Designing a minibinder against an ArsR-type helix-turn-helix domain

The site on this target mixes two kinds of chemistry. Leucines, alanines and other nonpolar residues offer a surface that can be buried away from water, while acidic and basic side chains close by need either water or a polar partner. A binder has to cover the first kind without stranding the second. The target is an HTH arsR-type domain-containing protein, and the binder is a largely helical chain of 93 residues.

Target sequence: MVALVHPAREQLRIEDVLEALANPIRLRIVHRLAAGEELTCGTTLPEVSKSTASHHWRVLREGGVLFQRRVGRTVLMSLRREDLDARFPGLLASVLAAVDSD

Starting binder sequence: QEDEDEEEEIVDRIQEVINRFMPDQINRSRLNRALSRLIRIIARAFRRRRRRRRRRRRHHHGGGDDDDDEIEEDYEDDDDDYDDDYDDDEEDD

Predicted structure:
């Protein structure tokens, strides 16, 4: 049983966050999580295979963009909005504005 | 034009955040690569939006003539099928 590892707020680096956000599939995940609710792995990216989705969740988690927590057998995901806004004010909002352009 | 101004404003804001919060120790190559990818994704999103709006304006004119300045196969470009994450040669055995 291995705990999900997340970088602390103070350990967030701009290049890690940018790298995590610089992919259209991951931006789609972020956009869905921006509604402020926790989503399961199956509801965040149902249009791709589970293995593909898992890769992207891991990149977002390790980059510090999303938080995963286990509840029973379910893994819930949410944006680390407060951490990102505290460390890089304006970054998440600007990225979401571009994705929400439609 | 409004789309171009909005796109430029968003890119400027992102660059401003990067400049303000750049750490003392930074891998500039990783940063520049990630930023370039993100800017390209943003540009593609606004290009898709401009194409949709141009198509809507044509329909709203109701002129009935075919402008033929666009291909009918106007689904989103497959630019979104992008796998930059595998582009670092980190396939080191």
């Amino acid at each position: 049983m291995v705990a999900l590892v997340h970088p602390a707020r103070e350990q967030l680096r701009i290049e890690d966050v940018l790298e995590a956000l610089a992919n259209p599939i991951r931006l789609r995940i972020v956009h869905r999580l921006a509604a402020g609710e926790e989503l399961t792995c199956g509801t965040t990216l149902p249009e791709v295979s589970k293995s593909t989705a898992s890769h992207h969740w891991r990149v977002l988690r390790e980059g510090g963009v999303l938080f995963q927590r286990r509840v029973g057998r379910t893994v819930l995901m949410s944006l680390r909005r407060e951490d990102l806004d505290a460390r890089f004010p304006g970054l998440l909002a600007s990225v979401l504005a571009a994705v929400d352009s439609d | 034009q409004e789309d171009e101004d909005e796109e430029e404003e968003i890119v400027d804001r992102i660059q401003e955040v990067i400049n303000r919060f750049m750490p003392d120790q930074i891998n500039r190559s990783r940063l520049n690569r990630a930023l370039s990818r993100l800017i390209r994704i943003i540009a593609r999103a606004f290009r898709r939006r401009r194409r949709r709006r141009r198509r809507r304006r044509r329909h709203h004119h109701g002129g009935g003539d075919d402008d033929d300045d666009e291909i009918e196969e106007d689904y989103e470009d497959d630019d979104d099928d992008y796998d930059d994450d595998y582009d670092d040669d980190e396939e080191d055995d």

All structures and binding effects here are computed by a model, and none is measured.

In the starting complex, binder helix 1 lays I10, I14, V17 and I18 across target I14, L18 and the stretch from F88 to A98. Binder helix 2 runs from target E15 past A22 to D102. Each step mutates the running best and is compared with it. Mutated positions always belong to the binder, and the target's residues are labelled as such.

Step 1. V to L at position 17, in helix 1, and R to K at position 52, in helix 2, are disfavored by the calculation. L17 keeps target L91 but exchanges target F88 for G90. K52 fails to keep the salt bridge that arginine makes with target D102, and binder F46 leaves target S101. Lysine's shorter reach may matter, but either mutation could be responsible.

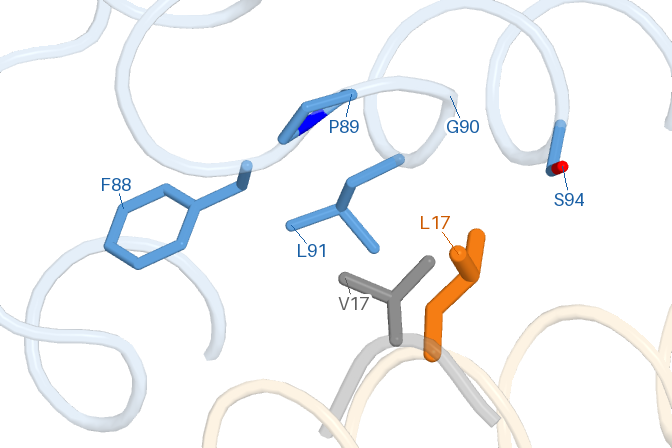
V to L at position 17 near target F88, G90 and L91, with the old side chain gray, the new one orange and target residues blue. The close-ups each come from a single predicted structure, whose polar contacts are dashed; a bond that most other predictions lack is treated as absent in the text.

Step 2. F to H at position 21, N to L at position 27, L to F at position 31 and D to W at position 85 give what is expected to be a much weaker binder. In the loop after helix 1, H21 hydrogen bonds to the backbone of target R87 but gives up target P89, while L27 still only grazes target E15. F31 in helix 2 adds target L18, and W85 in helix 4 finds target I25. Binder I18 loses target I14, so the extra bulk may disturb the existing fit.

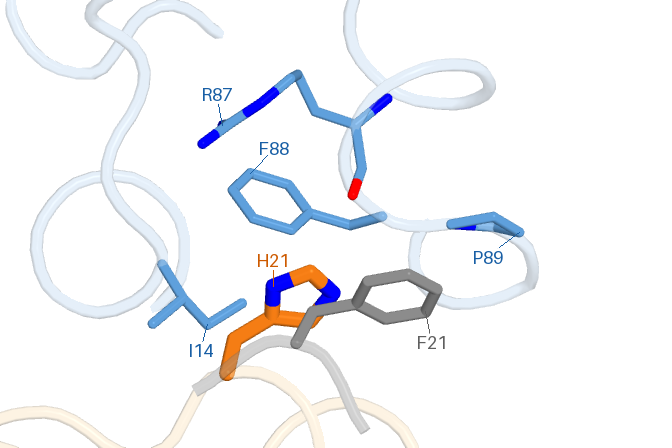
F to H at position 21, with target I14, R87, F88 and P89.

Step 3. D to R at position 24 and D to R at position 65, both in loops, are favored by the calculation and enter the running best. Neither position holds a lasting contact before or after, so contacts do not explain the gain. One possibility is that making this acid-rich binder less negative suits the target's acidic patches.

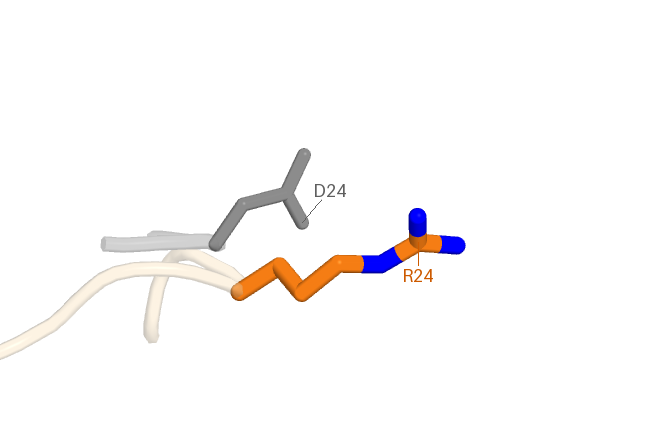
D to R at position 24, with no target residue near enough to draw.

Step 4. R to T at position 13, I to E at position 41, Y to L at position 82 and D to E at position 84 are together predicted to be harmless, though no improvement, and are not kept. In helix 2, E41 retains target P24 and exchanges target A22 and N23 for L27. Its charge may be tolerated because it can reach water. L82 meets target I25, while positions 13 and 84 remain marginal.

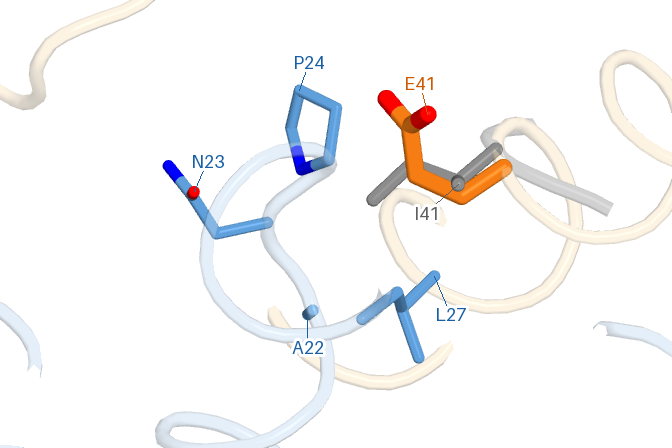
I to E at position 41, with target A22, N23, P24 and L27.

Step 5. With I to W at position 10, F to Y at position 21, I to R at position 26 and A to I at position 34, the design is far less likely to bind, by the model. W10 and Y21 gain hydrogen bonds to the target backbone, and I34 keeps target L18 and E19. However, loop residue R26 leaves target E15 and sits near the like charge of target R13. The binder shifts, and helix 1 loses some of its hold on target F88 and I14. Crowding and repulsion are both plausible causes.

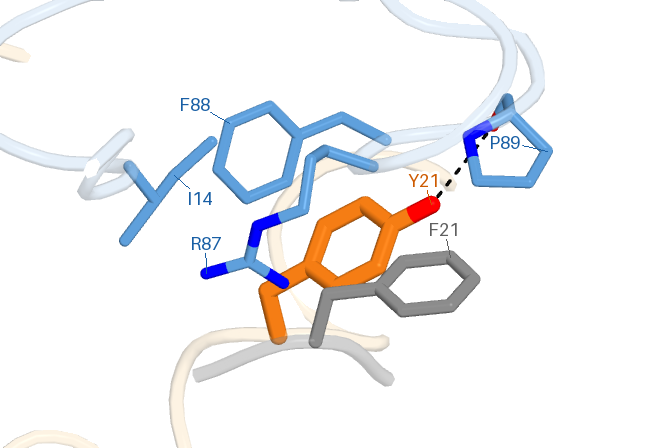
F to Y at position 21, with target I14, R87, F88 and P89.

Step 6. I to F at position 10 and R to L at position 52 are predicted to be very harmful. F10 reaches target V95 in place of A97, and the binder again shifts, loosening helix 1 from target I14, F88 and S94. Position 52 has no stable partner in either model. Together with step 5, this suggests that an aromatic ring is too large for the shallow surface under position 10.

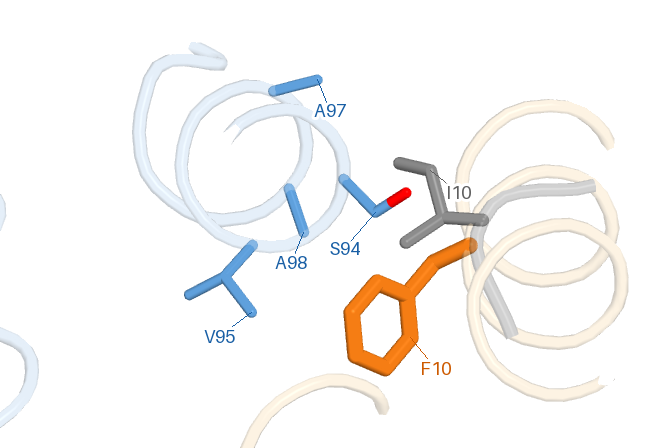
I to F at position 10, with target S94, V95, A97 and A98.

Step 7. The calculation is indifferent to D to Y at position 83 and D to T at position 84, and the running best stands. Both lie in helix 4. D83 only brushes target I25, and neither new residue finds a partner, so little is at stake.

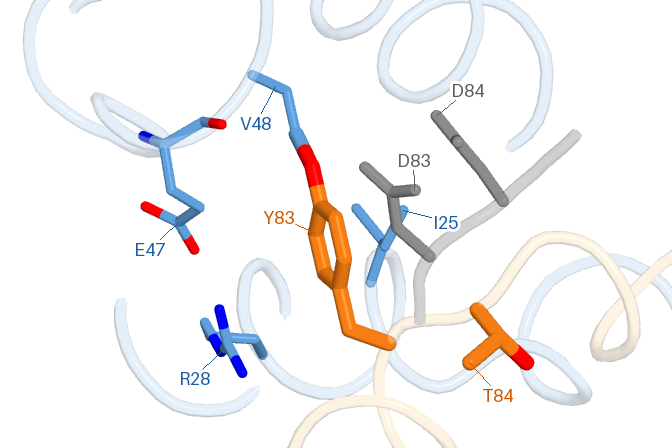
D to Y at position 83 and D to T at position 84 near target I25, R28, E47 and V48, with the old binder overlaid on the new pose.

Step 8. R to G at position 13, I to V at position 41, R to V at position 49 and D to E at position 84 yield what is expected to be a weaker binder. V41 trades target A22 for L27, much as E41 does without penalty in step 4, and the other positions have little contact. The cost may instead come from glycine and valine being poorer helix formers than the arginines they replace.

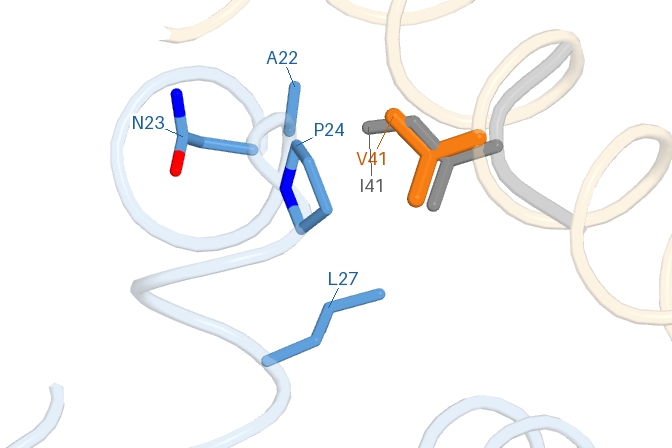
I to V at position 41, with target A22, N23, P24 and L27.

Step 9. I to A at position 10 and L to N at position 38 are strongly disfavored by the calculation. The model can no longer place the binder reliably, so new contacts cannot be read. I10 normally covers target S94, A97 and A98, and L38 in helix 2 rests against target A22. Shrinking one and making the other polar probably removes nonpolar burial from both helices.

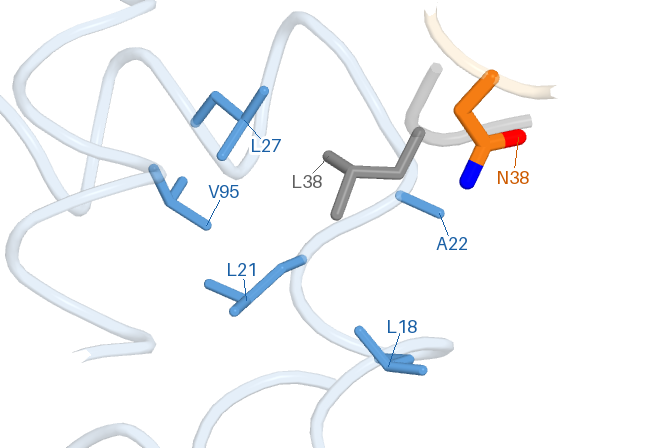
L to N at position 38, overlaid on the earlier pose near target L18, L21, A22, L27 and V95.

Step 10. R to A at position 49 and D to Q at position 84 are predicted to be harmless but bring no gain, and are dropped. R49 merely skims target D100, A49 skims target S101, and position 84 stays unengaged. Arginine therefore appears dispensable at position 49, at least when a good helix former replaces it.

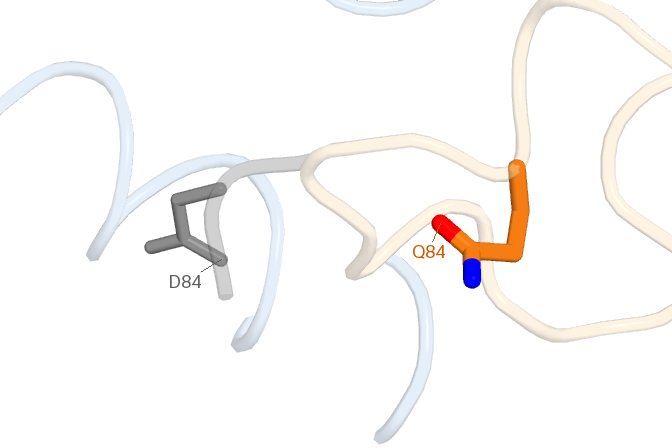
D to Q at position 84, with the old binder overlaid on the new pose and no target residue within drawing range.

Step 11. L to Q at position 38 and D to P at position 84 leave the design much less likely to bind, by the model. Again no reliable placement emerges. Proline could disrupt helix 4, but the link with step 9 is an amide replacing the leucine beside target A22. Burying a polar group without hydrogen-bond partners is costly, which would fit both results.

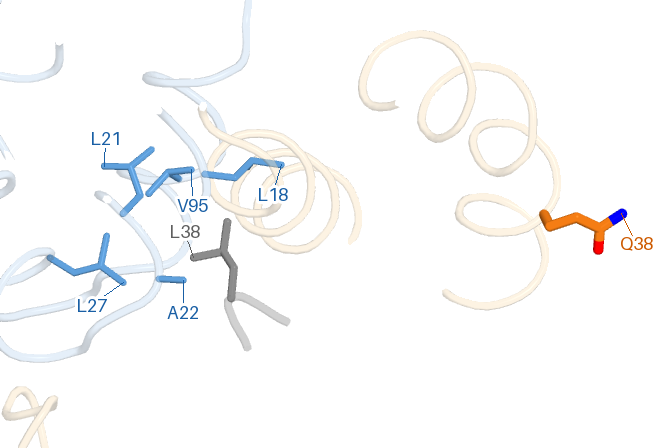
L to Q at position 38, overlaid on the earlier pose near target L18, L21, A22, L27 and V95.

Step 12. V to I at position 17 and F to M at position 21 are predicted to be harmful. I17 moves from target F88 to G90, M21 keeps target F88 but loses P89, and binder L31 leaves target E15. Contacts gained elsewhere do not compensate. A looser fit around the target loop is possible, though the two mutations are not separated here.

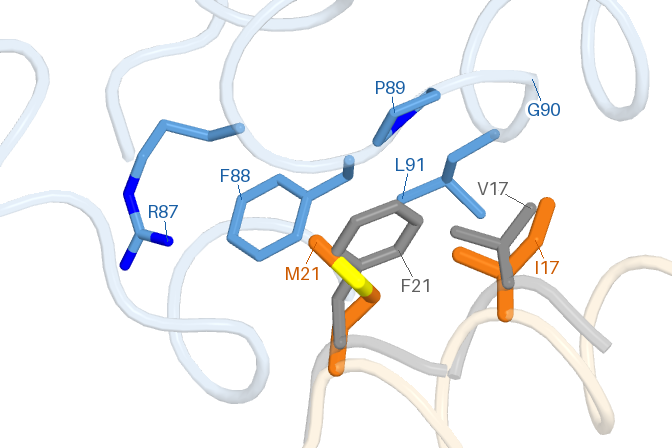
V to I at position 17 and F to M at position 21, with target R87 through L91.

Step 13. F to N at position 21 and A to I at position 45 produce what is expected to be a stronger binder, which becomes the running best. Like M21, N21 keeps target F88 and loses P89. In helix 2, A45 hardly reaches target A98, whereas I45 lies against target V99 and D102. Filling that space with a nonpolar side chain is an appealing explanation, but neither mutation is tested alone.

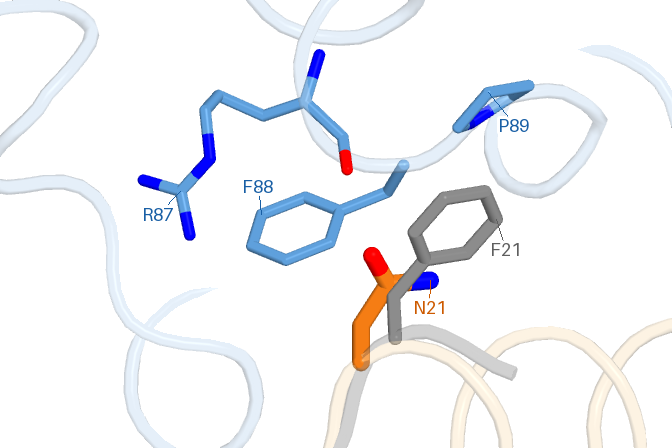
F to N at position 21, with target R87, F88 and P89.

Step 14. The calculation heavily disfavors L to P at position 31 with Y to W at position 86. P31 retains target E15 but loses target I14, and binder I26 slips off target E15. In helix 4, W86 loses the tyrosine's contact with target H55. Proline lacks a backbone NH and has little reach, so it probably distorts helix 2 as well as uncovering nonpolar surface.

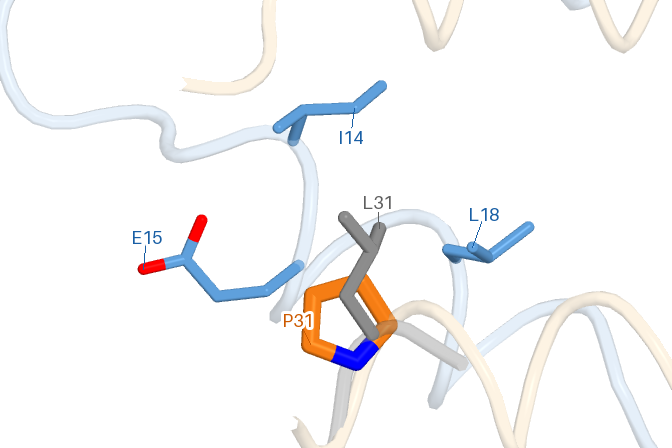
L to P at position 31, with target I14, E15 and L18.

Step 15. I to M at position 18, R to H at position 30, R to E at position 49 and R to M at position 52 make binding far less likely, by the model. The binder's position becomes uncertain. Beforehand, I18 covers target I14 and L18, and R30 in helix 2 forms salt bridges with target D16 and E19. Histidine is shorter and mostly neutral, so it is unlikely to replace them, and E49 brings negative charge toward target D102. The blame cannot be divided among the four.

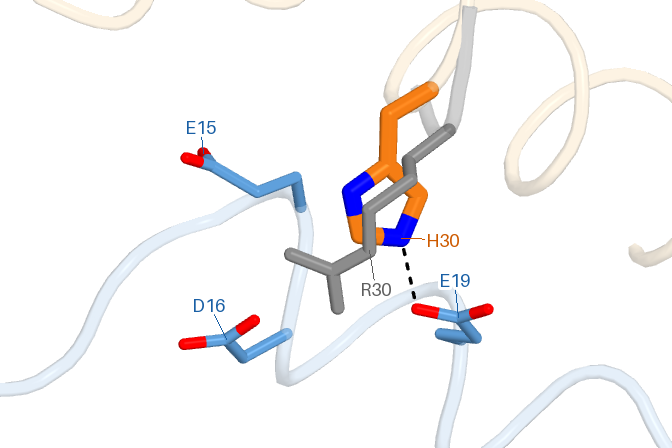
R to H at position 30, with target E15, D16 and E19.

Step 16. E to H at position 6, R to G at position 48, R to G at position 52 and E to Q at position 90 are disfavored by the calculation. Position 6 stays peripheral and position 90 unengaged. G48 removes a salt bridge to target D102, G52 loses a faint contact with it, and binder I45 and F46 lose target D102 and S101 respectively. The glycines may loosen this part of helix 2 as well as removing its charge.

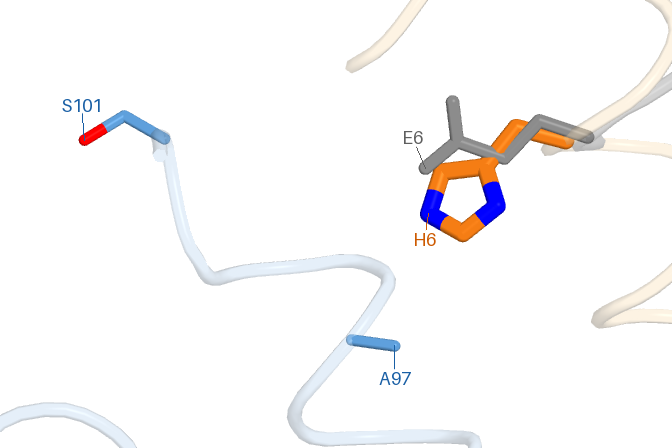
E to H at position 6, with target A97 and S101.

Step 17. Q to S at position 1, M to P at position 22, D to I at position 80 and D to E at position 85 are predicted to be helpful and join the running best. S1 and I80 make no lasting contact, and E85 loses a hydrogen bond to target N23. P22 just reaches target I14, but its loop rearranges, bringing binder P23 against target I14 and E15 and binder R24 near the like charge of target R13. Proline may stiffen the loop in a useful shape, although its effect is not isolated.

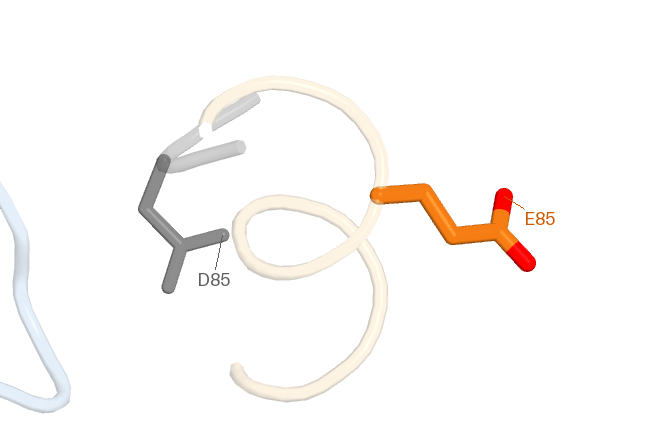
D to E at position 85, with the old binder overlaid on the new pose and no target residue close enough to show.

Step 18. V to I at position 17 and R to E at position 58 leave the design about as likely to bind, by the model, and are not kept. I17 again exchanges target F88 for G90, and position 58, far along helix 2, has no partner. Losing that F88 contact is thus not always costly. The penalty in step 12 may reflect M21 or the different surrounding sequence.

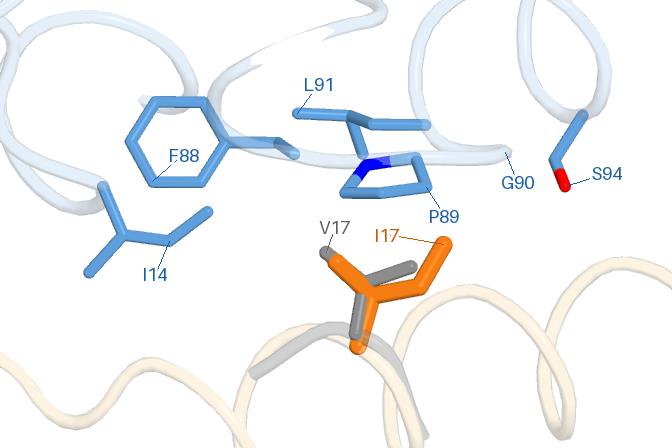
V to I at position 17, with target I14, F88 through L91, and S94.

Step 19. R to A at position 28 and Y to E at position 82 are predicted to be neutral, so the running best is unchanged. These positions, in helices 2 and 4, stay clear of the target. Binder R37 gains target A22, while binder D84 loses a hydrogen bond to target H56.

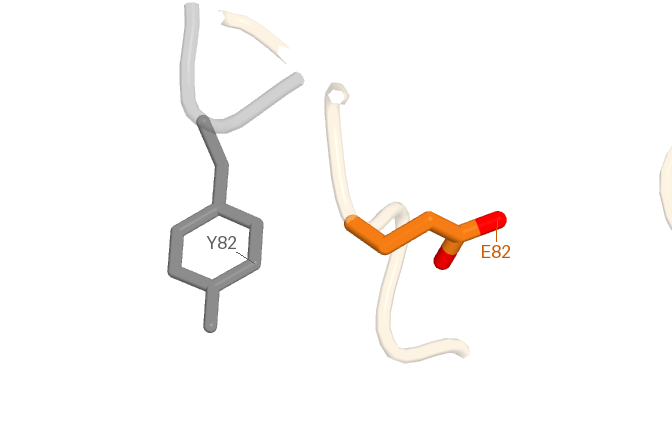
Y to E at position 82, with the old binder overlaid on the new pose and no target residue nearby to draw.

The best design overall is the one from step 17, which also carries the mutations of steps 3 and 13. It is expected to be a much stronger binder than the start, and the model is confident in its interface.

Final binder sequence: SEDEDEEEEIVDRIQEVINRNPPRQINRSRLNRALSRLIRIIARIFRRRRRRRRRRRRHHHGGGRDDDDEIEEDYEDDDIDYDDEYDDDEEDD

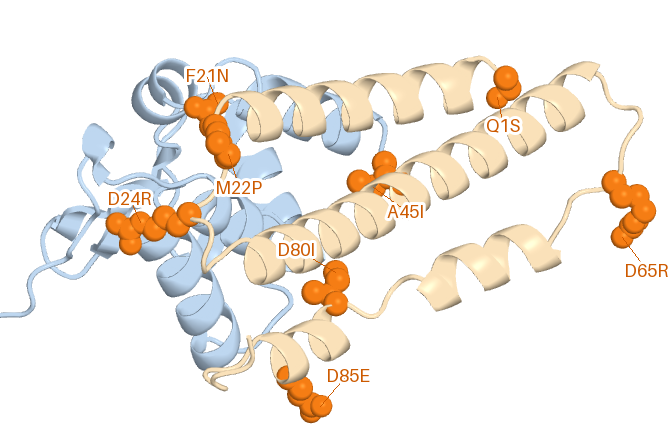
The final complex, with the target pale blue, the binder pale orange and side chains that differ from the start as orange spheres.

For this target, the predictions favor a core of medium-sized nonpolar side chains on two intact helices. In helix 1, I10, I14, V17 and I18 cover target A98, S94, L91, F88 and L18. In helix 2, L31, A34 and L38 follow target I14, L18 and A22, while I42, I45 and F46 gather around target A98. Position 17 can accept isoleucine, and position 41 can even accept an acid.

Around that core, the favored design places arginine at position 30, facing target D16 and E19, and at positions 48 and 52, facing target D102. Its connecting loop carries N21, P22 and R24. Helix 4 tolerates varied substitutions at positions 82 to 84.

The predictions argue against aromatic rings or alanine at position 10, polar amides at position 38, proline or glycine in the contacting helices, and removing the arginines that pair with target acids. Every one of these lessons comes from mutations made in combination, so each remains an inference to test.